# Fitting an antibody Fv to a LysR family substrate-binding domain

The starting design is an antibody Fv that sits with both chains against a LysR family substrate-binding domain-containing protein from Bacillaceae.

Target sequence: MAKYCGLEYKTLWTQPHCIILHQDHPLADRTSINISELAHDSFVMLDREEAPPGYDLLLAACSNHGFSPNLVSTALRIEAVYIMVDAEIGITILPKYLQLYAPPTLRFINIEGDDLAIDVLASWKKINKNPSLSLFIEELEMLHSLINN

Starting design: VH: EVQLQESGPSLVKPSQTLSLTCSVTGDSFETYKLSWIRKFPGNKLEYMGYIVLDTFINYHPSLKSRISITRDTSKNQYYLQLNSVTTEDTATYYCASHQSGVWGAGTTVTVSS VL: DIVLTQSPATLSVTPGDSVSLSCRASQSITYRLHWYQQKSHESPRLLIKYVTKLVSGIPSRFSGSGSGTDFTLSINSVETEDFGMYFCQQRLYHLTTFGGGTKLEIK

Predicted structure:
């Protein structure tokens, strides 16, 4: 990030991705999976227009592990992606916080390493005249810790 | 429990369109993905294609130019159309639900003049 | 095109025998191989998913093994209800093909 118009920023936390697949998938009982193990899986994803950074990060992560993902479908909504995974058309990789009310047949598996992480940032003016800003930033960090524990 | 039943003509003339219906009854909300498979004389199976709700349809490449798979959610029915049939299309046709693993009983279609 | 070759085409056995049915893929399909049974006058049914995962309700005398290009369905102590056709199926990517089948018949 190189826009320095008197702004400061702080990385508040990093949101990891997870692999989402059907319970009958051979890797469904794993605690974690290396992306290279997915080279022969079909992928379903949110449309690039819905999540351009996440979509592009997935393609780059697969390329860094020596393959291009076989993308068989995209969808505009997360619910449709979940339905396609539940129908065993393919697997997906999404940020972990998108674990909303998925069908109980889906499994959410950690990714080995940290190739797919999205930083959550807070930014403010470089010259801070509001003494409450520091307290606000501290409270955001505390809230993030409670949510992830 | 999910039940599937194929229906349609048992005899179709060459060059006509074969139209089959798959009716789903029982616990039908579990049918996300519906496939059509056919079994030729001599016991060879061919996976023809599938439909997943409204989001994805896929056909076997050899059939892609003449096959259509559709559905009617209000009737809980799925349809197969196969255009320009020949005697090589004589087979027993099955529909199958992916989620339940259930196949219909099959319907035998003969293509003959 | 991925071709699945099943052997033997016909296998004649006596109830109580243990048998192995072979399926060979023309290229690696990793672990994406499934087994079906079709008895006379019945619809096919899925026996085994992903080489080794026995489907709920299928007797434990059925088992699967293999990887890559060479796969085996084993039946330990064949019962009279087991006679019929057996098909392997590959699901690499989203398209699928079946093998030519093995007929298991009574000797």
């Amino acid at each position: 990030m190189a826009k320095y118009c008197g702004l400061e920023y702080k990385t508040l936390w990093t949101q990891p991705h997870c692999i989402i697949l059907h319970q009958d998938h051979p890797l469904a009982d794993r605690t974690s999976i290396n992306i290279s193990e997915l080279a022969h899986d079909s992928f379903v994803m949110l449309d690039r227009e819905e999540a351009p950074p996440g979509y592009d990060l997935l393609l780059a992560a697969c390329s860094n592990h020596g393959f291009s993902p076989n993308l068989v479908s995209t969808a505009l909504r997360i619910e449709a992606v979940y339905i396609m995974v539940d129908a065993e058309i393919g697997i997906t990789i999404l940020p972990k916080y998108l674990q909303l009310y998925a069908p109980p047949t889906l499994r959410f598996i950690n990714i080995e390493g940290d190739d797919l992480a999205i930083d959550v940032l807070a930014s403010w003016k470089k010259i801070n005249k509001n003494p409450s800003l520091s307290l606000f930033i501290e409270e955001l960090e505390m809230l993030h810790s409670l949510i992830n524990n | 429990e999910v039940q599937l039943q194929e229906s349609g003509p048992s005899l179709v003339k060459p060059s006509q369109t074969l139209s089959l219906t798959c009716s789903v009854t029982g616990d039908s909300f579990e049918t996300y993905k519906l496939s059509w498979i056919r079994k030729f004389p001599g016991n060879k199976l061919e996976y023809m294609g599938y439909i997943v709700l409204d989001t994805f349809i896929n056909y076997h490449p050899s059939l892609k130019s003449r096959i259509s798979i559709t559905r009617d959610t209000s009737k809980n029915q799925y349809y197969l159309q196969l255009n320009s049939v020949t005697t090589e299309d004589t087979a027993t046709y099955y529909c199958a639900s992916h989620q339940s693993g259930v196949w219909g009983a099959g319907t035998t279609v003969t293509v003959s003049s | 095109d991925i071709v699945l070759t099943q052997s033997p085409a016909t296998l004649s056995v006596t109830p109580g025998d243990s048998v192995s049915l072979s399926c060979r893929a023309s290229q690696s399909i990793t672990y994406r191989l499934h087994w079906y049974q079709q008895k006379s006058h019945e619809s096919p049914r899925l026996l085994i998913k992903y080489v080794t995962k026995l489907v709920s309700g299928i007797p434990s005398r059925f088992s699967g093994s293999g990887s890559g290009t060479d796969f085996t369905l084993s039946i330990n102590s064949v019962e009279t209800e087991d006679f019929g056709m057996y098909f392997c199926q590959q699901r690499l990517y989203h398209l699928t093909t079946f093998g030519g089948g093995t007929k298991l018949e009574i000797k």

Binder residues carry H: for the heavy chain or L: for the light chain, and target residues have no prefix. Numbering is sequential along each chain, without an antibody scheme.

The heavy chain covers a largely nonpolar patch around V72, I83, A87 and I89. The light chain meets a more polar surface at D24, H25, P26, H40 and D41, and both chains hydrogen-bond to E88.

None of these binders has been made or assayed: all structures and binding effects are predictions. Each variant is compared with its parent, the best design up to that point.

## 1. What do H:V52->M and H:H98->G do together?

Their predicted effect is negative, so the parent stays. In the parent, H:V52 rests against A87 and I89, while H:H98 touches A87 and hydrogen-bonds to E88. The variant cannot be placed reliably. Methionine may crowd the patch, and glycine has no side chain to offer E88, but either mutation could be responsible.

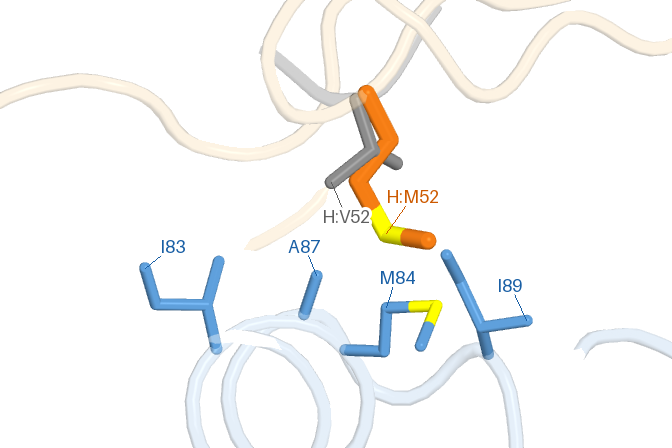
H:V52->M overlaid on the parent's pose near I83, M84, A87 and I89, with the old side chain gray, the new one orange and target residues blue. Here and below, any dashes link polar atoms that lie close in one sampled model; a bond that most other predictions lack is treated as absent in the text.

## 2. How does H:K33->L fare?

The predicted effect is neutral, and the mutation is not kept. This CDR-H1 lysine touches A87, and leucine reaches I89 as well. The pose shifts, however: H:V52 and H:F56 leave I89, and H:Y32 leaves I83. Gains and losses appear to cancel.

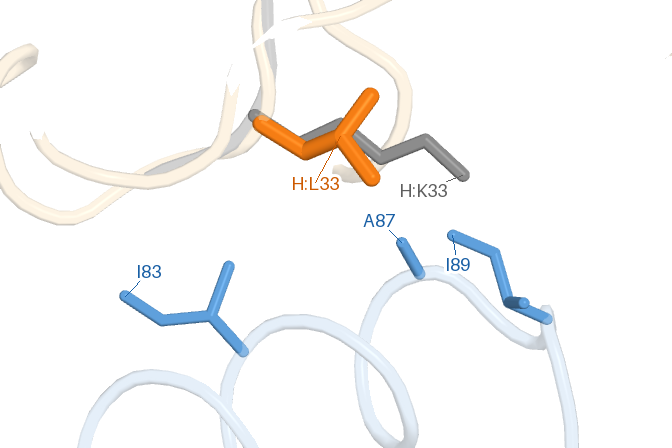
H:K33->L near I83, A87 and I89, with the parent overlaid on the variant's pose.

## 3. What follows from H:Y50->F with L:R32->F?

The predicted effect is strongly positive, and this variant becomes the parent. H:F50 keeps the tyrosine's contact with I89. L:F32 still lies against H40 and D41, without arginine's salt bridge to D41 or hydrogen bond to the H40 backbone. Elsewhere, L:H94 gains a hydrogen bond to the I89 backbone, and L:K53 loses its bonds to the D24 and H25 backbone.

Phenylalanine may help because nonpolar rings cost less to bury than polar groups, though neither mutation can be credited alone.

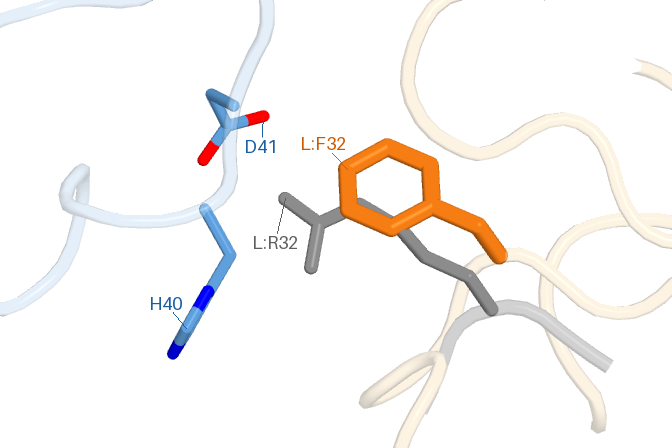
L:R32->F beside H40 and D41.

## 4. What happens with H:V52->A and H:F56->L?

The pair has a strongly negative predicted effect and is dropped. In the parent's CDR-H2, H:V52 meets A87 and I89, and H:F56 meets S73 and I89. No dependable pose emerges for the variant, but shrinking both side chains plausibly leaves I89 poorly covered.

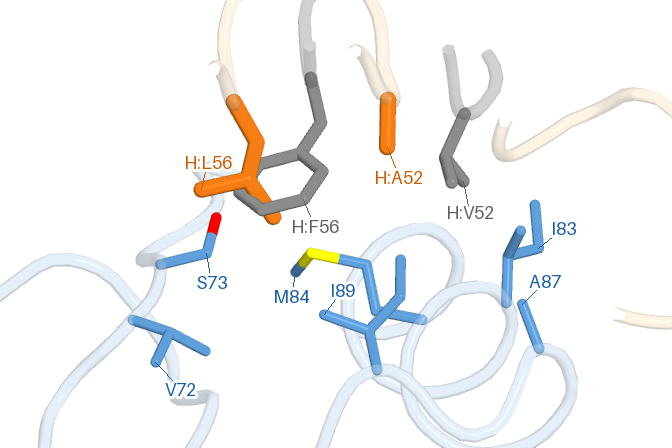
H:V52->A and H:F56->L among V72, S73, I83, M84, A87 and I89.

## 5. What does L:Y50->Q change?

Its predicted effect is strongly negative, so tyrosine stays. This CDR-L2 ring lies across D24, H25 and P26 and hydrogen-bonds to E88. With glutamine, the binder's placement becomes uncertain. Glutamine can also form hydrogen bonds, which suggests that tyrosine's particular shape and reach matter.

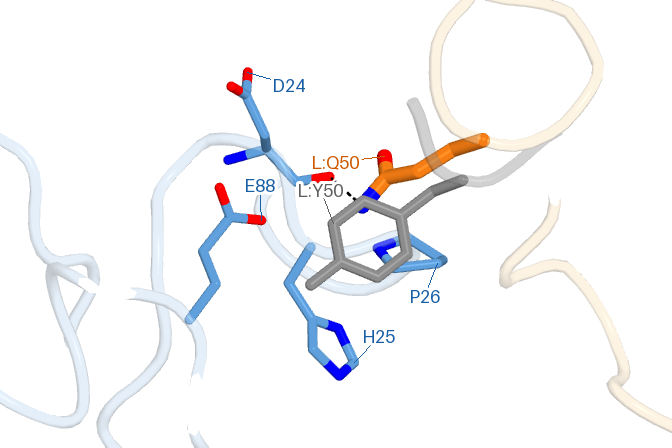
L:Y50->Q beside D24, H25, P26 and E88.

## 6. How does the design respond to L:H94->W?

The predicted effect is large and negative, leaving the parent unchanged. The CDR-L3 histidine touches V72 and I89 and hydrogen-bonds to the I89 backbone. Tryptophan finds no lasting contact, and neighbouring L:Y93 comes away from H40. The larger ring probably does not fit here.

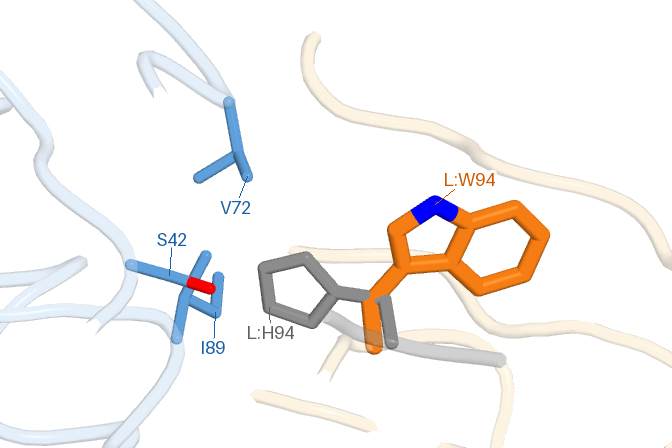
L:H94->W near S42, V72 and I89.

## 7. What comes of H:F56->P with L:Y93->F?

A strongly negative predicted effect rules the pair out. Proline loses phenylalanine's contacts with S73 and I89, and other heavy-chain contacts with I83 and A87 disappear. L:F93 keeps N70, loses H40 and hydrogen-bonds to S42 through its own backbone. Proline may distort CDR-H2, although its share of the result is unknown.

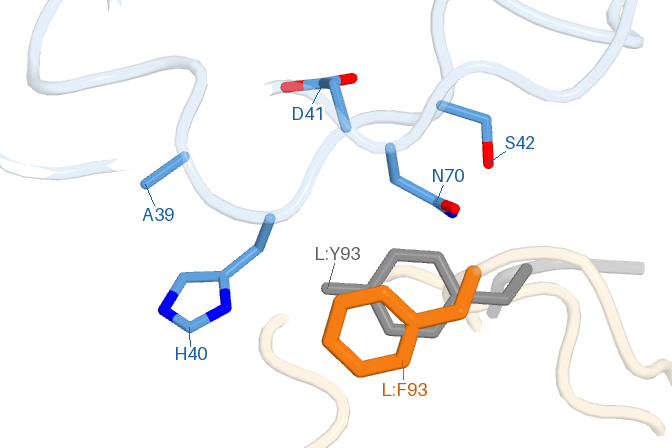
L:Y93->F near H40, S42 and N70.

## 8. Does H:Y32->R make a difference?

The predicted effect is neutral, and the parent is retained. Tyrosine leans on I83, whereas arginine only grazes I83 and D86. Meanwhile H:T55 picks up M84, which may offset the lost packing.

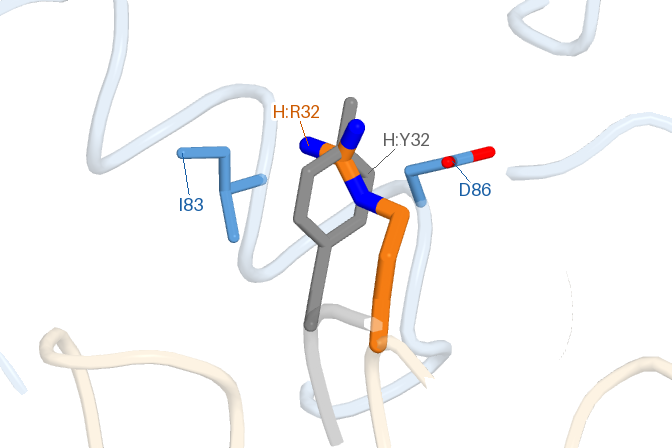
H:Y32->R beside I83 and D86.

## 9. How do H:Q99->L and L:K49->R fare together?

The predicted effect is negative, and neither is kept. H:Q99 only brushes A87, while leucine settles against E88. In the framework, L:R49 preserves lysine's salt bridges to D24 and E88. The cost may lie with H:H98 in CDR-H3, which loses its hydrogen bonds to E88 and the A87 backbone.

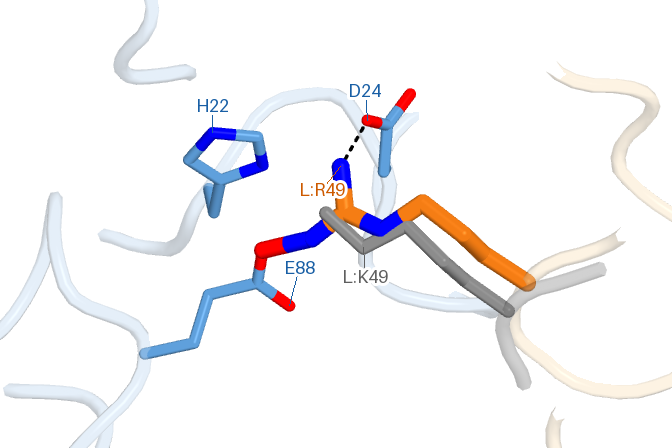
L:K49->R near H22, D24 and E88.

## 10. What results from H:F56->N plus L:Y50->W?

Together they have a strongly negative predicted effect, so the parent stands. The variant's pose is too uncertain to read. Asparagine removes the ring that covers S73 and I89. Tryptophan adds bulk beside D24, H25 and P26 and lacks the hydroxyl that suits E88. Either change could upset the fit.

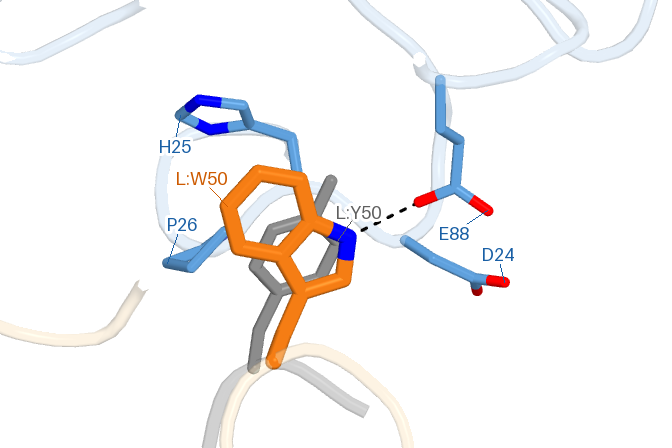
L:Y50->W beside D24, H25, P26 and E88.

## 11. What does L:T30->S do?

Its predicted effect is neutral, and threonine remains. Both residues touch H40 from CDR-L1, so threonine's extra methyl group seems to contribute little.

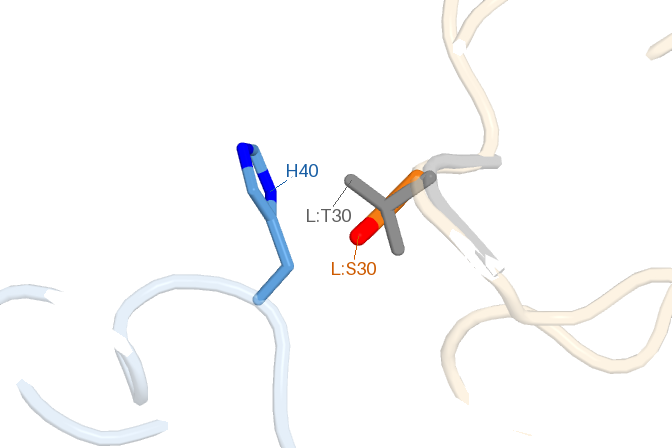
L:T30->S beside H40.

## 12. Where do H:F56->W and L:Y31->F lead?

They give a negative predicted effect and are set aside. Tryptophan keeps I89 but trades S73 for V72. L:F31 still covers H25 and P26 but cannot make tyrosine's hydrogen bond to D41. L:H94 also loses its hold on I89, including the backbone bond. These lost hydrogen bonds may explain the decline.

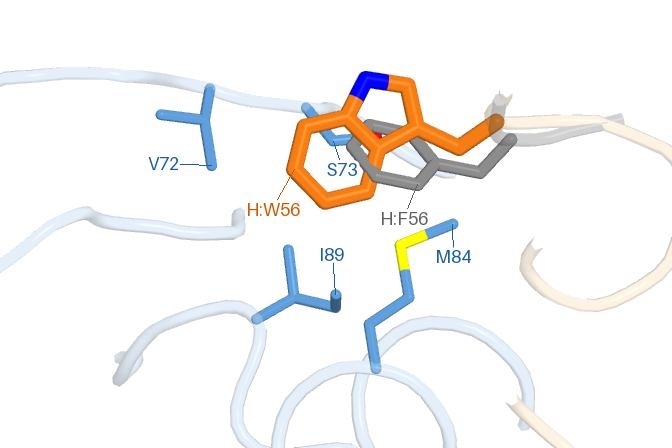
H:F56->W among V72, S73, M84 and I89.

## 13. What about H:Y32->I with L:Y31->D?

Here the predicted effect is negative, and both tyrosines stay. Isoleucine fails to hold I83, and aspartate gives up H25, P26 and the bond to D41. Nearby L:T30 and L:F32 lose their packing too. Repulsion between the new aspartate and D41 may push CDR-L1 away, though the pairing leaves this unproven.

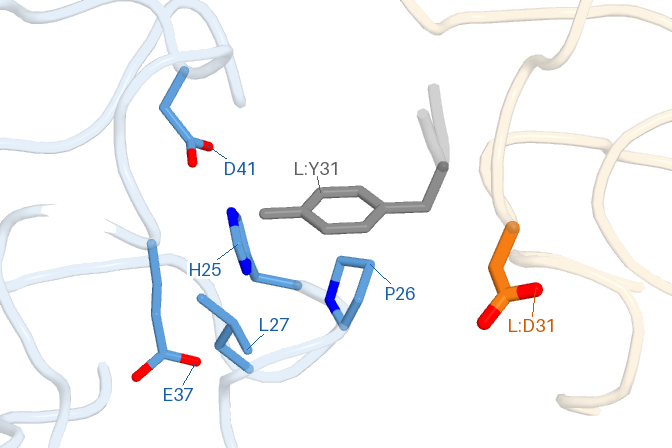
L:Y31->D near H25, P26, E37 and D41.

## 14. How does H:T55->L fare?

The predicted effect is positive, and the mutation is carried forward. Threonine has no consistent partner on the target, whereas leucine reaches from CDR-H2 to the helical residues A80, I83 and M84. H:Y32 also gains contacts with D86 and A87. Burying more of this nonpolar helix face is the likely benefit.

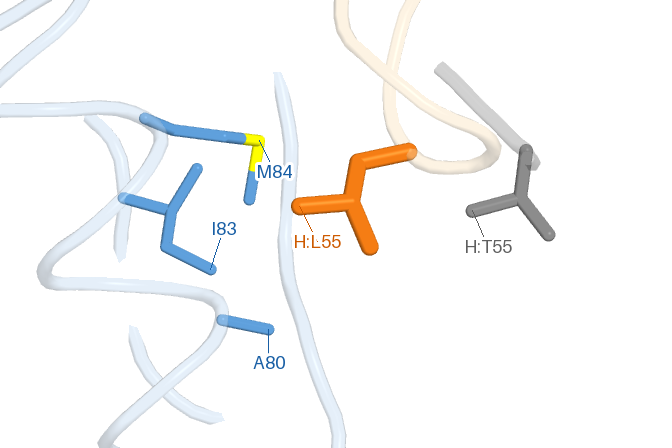
H:T55->L beside A80, I83 and M84.

## 15. What happens with L:H94->N?

A positive predicted effect makes this variant the new parent. Asparagine gives up histidine's contact with V72 but still touches I89 and hydrogen-bonds to its backbone. Considered alongside the tryptophan variant, this suggests that the site prefers a compact hydrogen-bond donor. The contacts alone do not explain the gain.

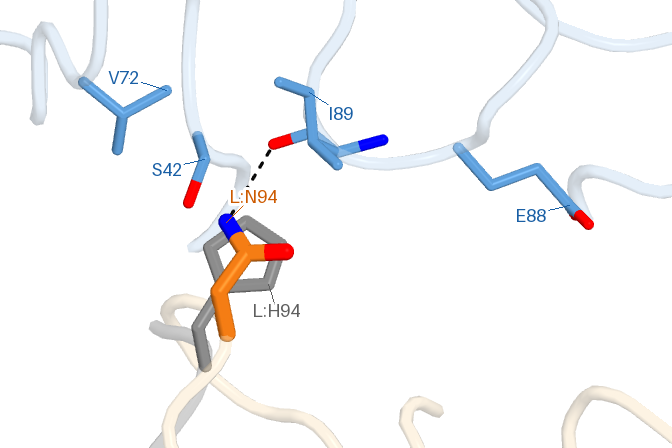
L:H94->N near S42, V72, E88 and I89.

## The best design and what the target wants

The best design is variant 15, which carries H:Y50->F, H:T55->L, L:R32->F and L:H94->N. Relative to the start, their combined predicted effect is strongly positive, and the interface is modelled with confidence.

Final design: VH: EVQLQESGPSLVKPSQTLSLTCSVTGDSFETYKLSWIRKFPGNKLEYMGFIVLDLFINYHPSLKSRISITRDTSKNQYYLQLNSVTTEDTATYYCASHQSGVWGAGTTVTVSS VL: DIVLTQSPATLSVTPGDSVSLSCRASQSITYFLHWYQQKSHESPRLLIKYVTKLVSGIPSRFSGSGSGTDFTLSINSVETEDFGMYFCQQRLYNLTTFGGGTKLEIK

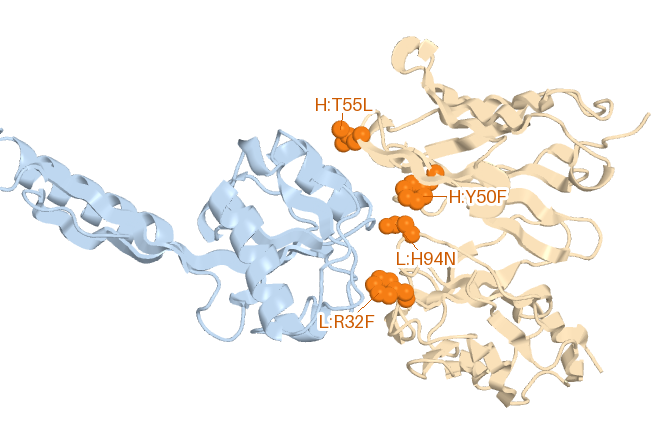
The whole final complex, with the target pale blue, the binder pale orange and the side chains that differ from the start as orange spheres.

The predictions favor nonpolar cover for A80, I83, M84, A87 and I89, supplied by H:F50, H:V52, H:L53, H:L55 and H:F56. They also favor L:F32 beside D41, at least in combination with H:F50.

Around that patch, they favor well-placed polar groups: a small donor at L:94 for the I89 backbone, H:H98 and L:Y50 for E88, L:Y31 for D41, and positive charge at L:49 for D24 and E88. The rings of L:Y31 and L:Y50 also cover H25 and P26. H:32, H:33 and L:30 tolerate some change.

The predictions argue against tryptophan at L:94 and against replacing L:Y50. On the weaker evidence of paired mutations, they also discourage replacing H:V52, H:F56 or L:Y31, or disturbing the hydrogen bonds of H:H98.